Designing a nanobody against an Asgard WGR domain

The site on this WGR domain-containing protein from the Asgard group posed a mixed chemical problem. Its strands offered aromatic and aliphatic side chains, while lysines, an arginine and glutamates lay close by. A binder had to cover the greasy surface while accommodating both kinds of charge.

Target sequence: MTPDVNKTGRYENQEKFKFWSGEIRGNFVTIRFGNIGTSGHCSSKEFPSQAAAENFLKKRKEEKIAEGFSLVEEEE

Starting nanobody: QVQLVESGGGSVQAGGSLRLSCAASGSISSFKALAWFRQAPGKGREGVAVIDGKTYYADAVKGRFTISQDNAKNTLYLQMNSLKPEDTAMYYCAASYGSVPLDVIYDEDAYGYWGQGTQVTVSS

Folding the sequences together gives this model.
Amino acid sequence: MTPDVNKTGRYENQEKFKFWSGEIRGNFVTIRFGNIGTSGHCSSKEFPSQAAAENFLKKRKEEKIAEGFSLVEEEE
Amino acid sequence: QVQLVESGGGSVQAGGSLRLSCAASGSISSFKALAWFRQAPGKGREGVAVIDGKTYYADAVKGRFTISQDNAKNTLYLQMNSLKPEDTAMYYCAASYGSVPLDVIYDEDAYGYWGQGTQVTVSS
Repeated sequence: MTPDVNKTGRYENQEKFKFWSGEIRGNFVTIRFGNIGTSGHCSSKEFPSQAAAENFLKKRKEEKIAEGFSLVEEEE
Repeated sequence: QVQLVESGGGSVQAGGSLRLSCAASGSISSFKALAWFRQAPGKGREGVAVIDGKTYYADAVKGRFTISQDNAKNTLYLQMNSLKPEDTAMYYCAASYGSVPLDVIYDEDAYGYWGQGTQVTVSS
């Protein structure tokens, strides 16, 4: 399966013991995050448009990669 | 859409004090959690102080910084005393309508509303 462009997949940072993932539904971005080994937490953010939500999620993913997170699992 | 705007940043000598303010365009009492974050160059954004029923402080600032809110003035504050060069950072006001769990209380992804930041520079 190809990754859904509206989902980032699961990212982890083993040094910080954290995971992170994002998903777009319409003009909302949902972030799931927390300590590795837990179900974590969700937050949702509303944007003026789907394009704004896409730009936000792309930037957050780039920031996570720069912080040392790496993709460990694609999510569907 | 609610906007948050920080002010009160500036340059100060080590040992000095500053008070940051964060004004909200909507009612600040509508937020369940209010927080200050900071970002030093080359680092991620880290939580510094939070109000969510109780007050919470990162170890690095405990005893030196005080978070407070004034609902009549619709403003969140951060009183920063005994400032050190390592406190140099861009400081951001952040908010959430929902409670923020303790294990992520200092995680920027737990907060959905953000200001643009105010710079604090502490020289030795």

All structures and binding effects here are computed estimates, and only experiments could confirm them. Residues are numbered sequentially along each chain, not by an antibody scheme. Every change was made in the nanobody's CDR3 loop, and each mutant was built from and compared with the running best, initially the starting design.

1. D107→E lengthened an aspartate that rested against the target's F33. Predicted binding was about the same, and the starting design was kept. The glutamate only grazed the target's K18 and F33, so the extra methylene seemed to find little use.

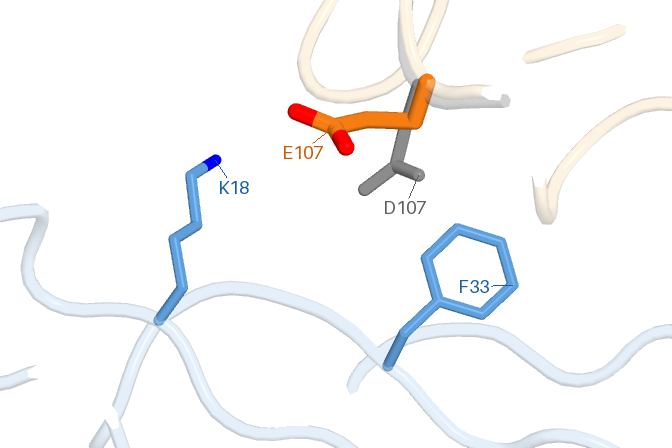
D107→E near target K18 and F33, with the old side chain gray, the new one orange and target residues blue. Each close-up shows one of several predicted models, with close polar atoms joined by dashes; the text goes by what most predictions agree on, which may be fewer bonds.

2. D109→Q replaced a well-connected residue. The aspartate hydrogen-bonded to the target's W20, made a backbone hydrogen bond with S43, lay against I31 and F33, and formed salt bridges with R60 and K64. The change was predicted to weaken binding greatly, and no reliable complex emerged. Glutamine can hydrogen-bond but is neutral, so losing the salt bridges was a likely cause.

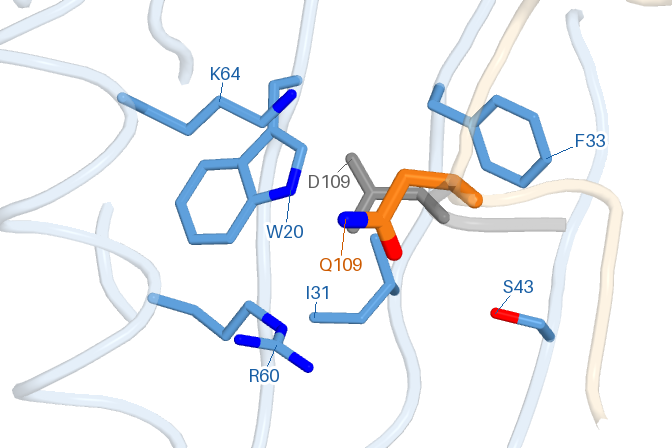
D109→Q with target W20, I31, F33, S43, R60 and K64.

3. P101→L put a branched, flexible side chain where proline leaned on the target's H41. This mutant ranked worse and could not be placed with confidence. Proline restricts the backbone, and that restraint may have helped shape the loop.

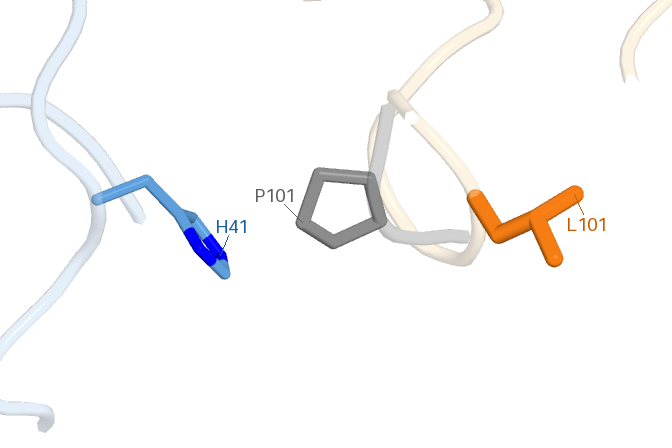
P101→L beside target H41, with the mutant laid onto the earlier pose.

4. A110→K swapped a methyl group touching the target's F33 for a long, positive side chain. Predicted binding was far weaker, with no dependable pose. Lysine was probably too large for the space, and its charge would suit neither an aromatic face nor the basic residues nearby.

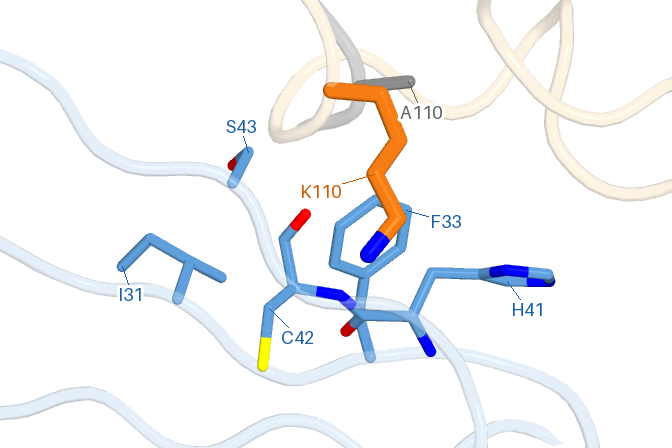
A110→K overlaid on the earlier pose, with target I31, F33, H41, C42 and S43.

5. V104→H introduced a polar ring where valine sat against the target's F33 and H41. The change was expected to hurt. Histidine hydrogen-bonded to the target's K18 and touched K18, F33 and G34, but left H41. The binder's D103 also traded its hydrogen bond with target H41 for one with N35. The new contacts apparently did not repay the disturbance around H41.

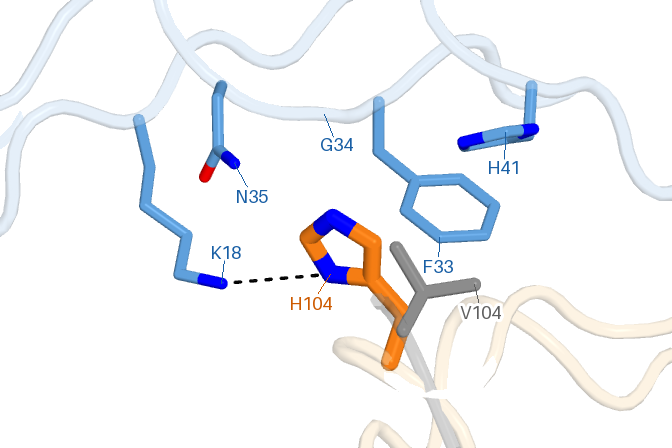
V104→H among target K18, F33, G34, N35 and H41.

6. D109→S shortened and neutralized the aspartate that linked the target's W20, R60 and K64. It was predicted to be severely damaging, and no trustworthy pose was found. Serine is polar but cannot form salt bridges, which again pointed to a need for negative charge.

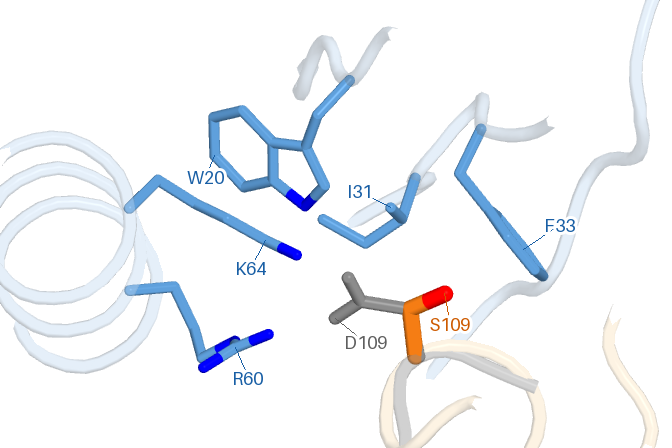
D109→S set onto the earlier pose, with target W20, I31, F33, R60 and K64.

7. E108→P removed a glutamate that lay against the target's R60 and formed a salt bridge with it, while also sitting near the like-charged E67. The change was predicted to strengthen binding, and this mutant became the running best. Proline only brushed R60, and the binder's framework residue R45 now approached that arginine, a potentially unfavorable pairing. Relief of repulsion from E67, a stiffer loop, or both may have outweighed these costs. A salt bridge need not be worth keeping when its surroundings oppose it.

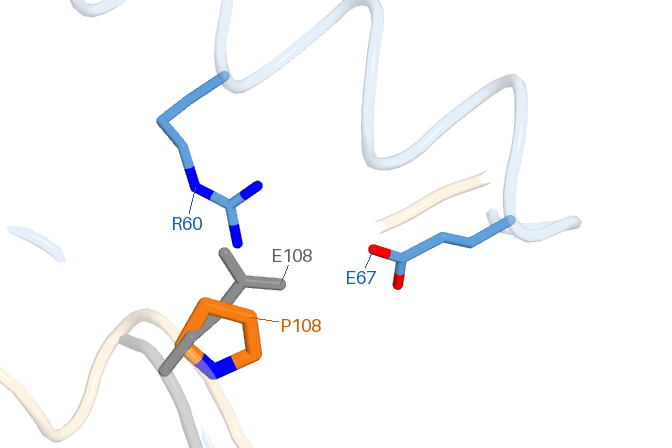
E108→P next to target R60 and E67.

8. D107→F placed an aromatic ring at a position that, in the new running best, touched the target's F33 and formed a salt bridge with K64. It was predicted to be tolerated, without clear gain, and was not kept. Phenylalanine nestled against the target's K18, W20, F33, K64 and F69, and binder R45 gained a backbone hydrogen bond with target E63. However, the salt bridge disappeared, as did the backbone bond between binder D109 and target S43. Gains and losses seemed to cancel.

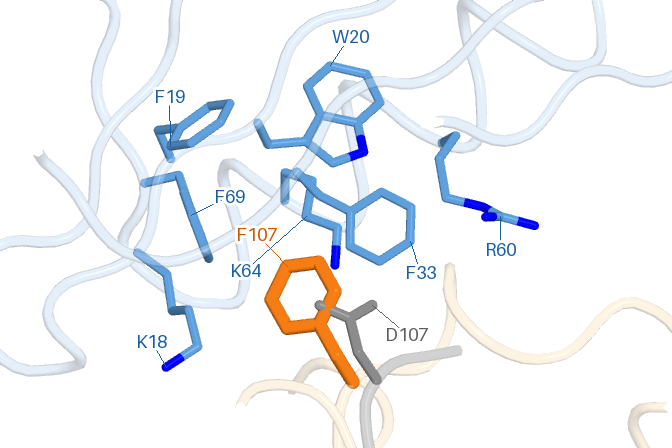
D107→F amid target K18, F19, W20, F33, R60, K64 and F69.

9. V104→Q put an amide in place of the valine lying on the target's F33 and H41. The mutant ranked far worse and yielded no convincing complex. Taken with the histidine result, this suggested that the spot preferred a compact, nonpolar side chain.

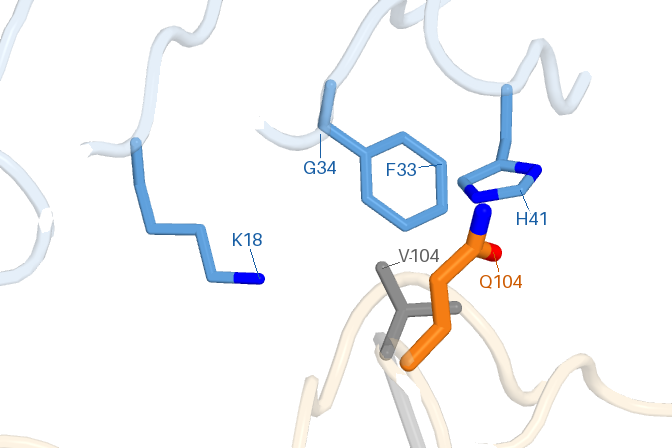
V104→Q superimposed on the earlier pose, with target K18, F33, G34 and H41.

10. D103→E extended an aspartate that touched and hydrogen-bonded to the target's H41 and made a backbone hydrogen bond with K18. Predicted binding was weaker. Glutamate kept both interactions with H41 but lost the bond to K18, and binder R45 no longer sat near target R60. The longer side chain may have had to shift the loop to stay on H41.

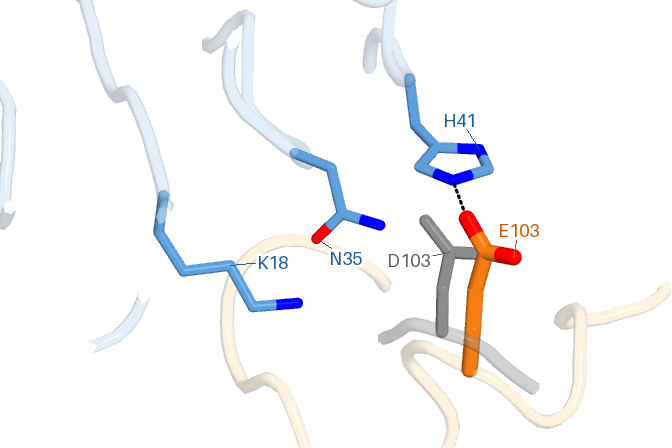
D103→E with target K18, N35 and H41.

11. D109→E kept the charge but added a methylene to the residue engaging the target's W20, I31, F33, S43, R60 and K64. The change was predicted to weaken binding, though less than glutamine or serine had. Glutamate preserved every interaction and added packing against W20 and K64, so the contacts did not explain the decline. Strain or the greater flexibility of the longer chain was a possible cost.

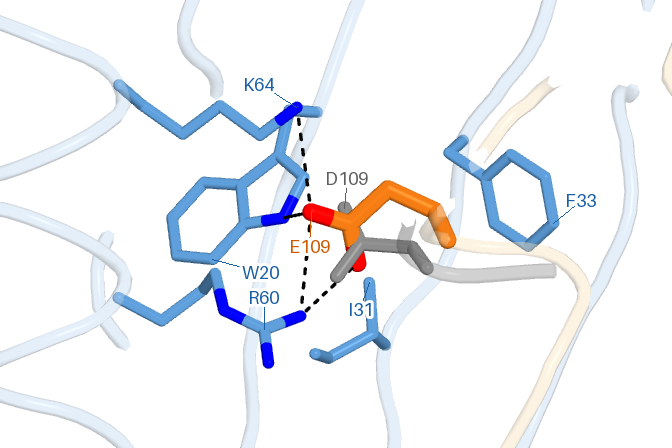
D109→E surrounded by target W20, I31, F33, R60 and K64.

12. G112→D added an acidic side chain where glycine made only glancing contact with the target's K45. It was predicted to be advantageous and joined P108 in the running best. Aspartate also just skimmed K45, leaving no new contact to account for the gain. Longer-range attraction to the lysine or a less flexible backbone might have contributed.

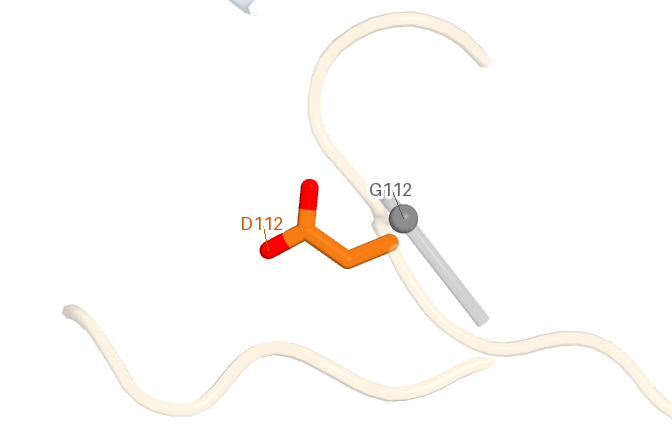
G112→D, with no target residue close enough to be drawn.

13. D107→E was tried again, now alongside P108 and D112, with the aspartate touching the target's F33 and paired with K64. This time predicted binding was stronger, and the change was carried forward. Glutamate held both contacts, although it came near the target's negative E67. Its extra reach may have suited K64 in the altered loop, but the contacts gave no clear reason. A change that had made no difference in one background could thus matter in another.

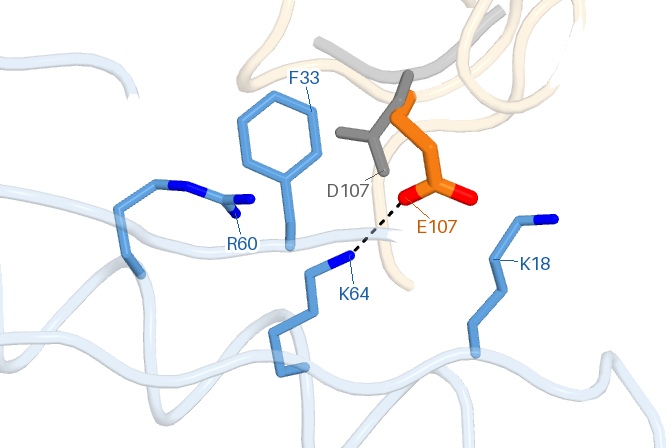
D107→E with target K18, F33, R60 and K64.

14. D109→G deleted a side chain that, in this running best, hydrogen-bonded to the target's W20, rested on I31 and F33, and formed a salt bridge with R60. The change was expected to hurt badly, and the complex could not be modelled reliably. Glycine offers neither charge nor side-chain packing, and it may also have loosened the loop.

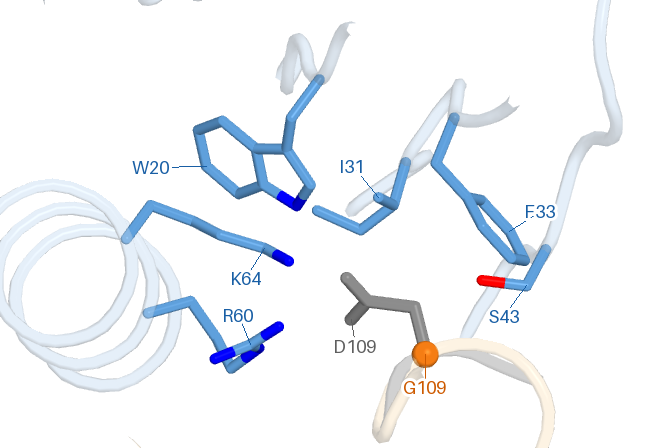
D109→G placed onto the earlier pose, with target W20, I31, F33, S43, R60 and K64.

15. D109→E was revisited in the updated loop, where the aspartate contacted the target's W20, I31, F33 and R60. Once again the mutant ranked worse. Glutamate reproduced all those contacts, which suggested that the position was sensitive to length as well as charge.

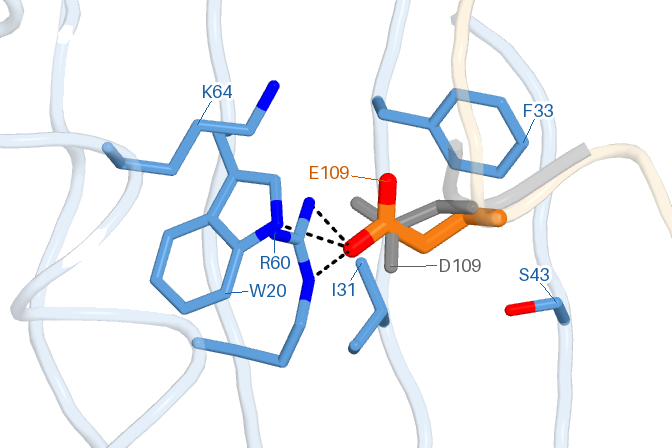
D109→E in the updated loop, with target W20, I31, F33, S43, R60 and K64.

16. P101→M replaced the proline against the target's H41 with a long, pliable side chain. It was predicted to weaken binding. Methionine still rested on H41, so contact alone seemed insufficient. As with leucine, the loss of proline's backbone restraint was a plausible reason.

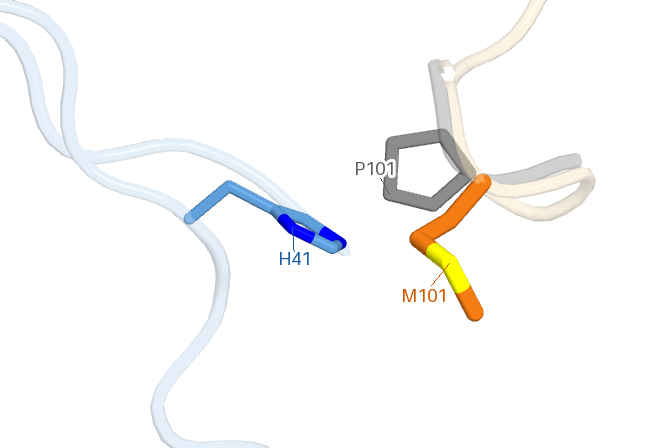
P101→M beside target H41.

The best design overall was the mutant from step 13, carrying E108→P, G112→D and D107→E. It ranked far better than the starting nanobody, although its predicted interface was only moderately confident.

Final nanobody: QVQLVESGGGSVQAGGSLRLSCAASGSISSFKALAWFRQAPGKGREGVAVIDGKTYYADAVKGRFTISQDNAKNTLYLQMNSLKPEDTAMYYCAASYGSVPLDVIYEPDAYDYWGQGTQVTVSS

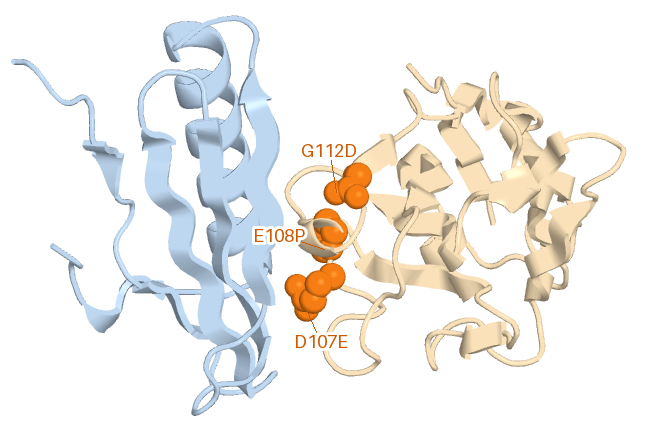
The whole final complex, with the target pale blue, the binder pale orange and the side chains that differ from the start as orange spheres.

For this target, the predictions favored above all an aspartate at binder position 109, bonding to the target's W20 and R60 while lying over I31 and F33. Neutral replacements ranked far worse, and even glutamate fell short. Around the target's F33 and H41, they favored a compact fit from binder P101, D103, V104 and A110: a rigid ring, a short acid and two small nonpolar side chains. Every larger replacement tried at those positions was predicted to hurt, including one that added new contacts.

Elsewhere in the loop, the predictions favored proline at 108, aspartate at 112 and, with those in place, glutamate at 107 paired with the target's K64. Binder R45 also formed a salt bridge with target E63 in the final model, though it was never varied. The changes to avoid, by these estimates, were removing the charge at 109, putting polar bulk at 104 or 110, replacing the proline at 101, and keeping the glutamate at 108 close to the target's E67.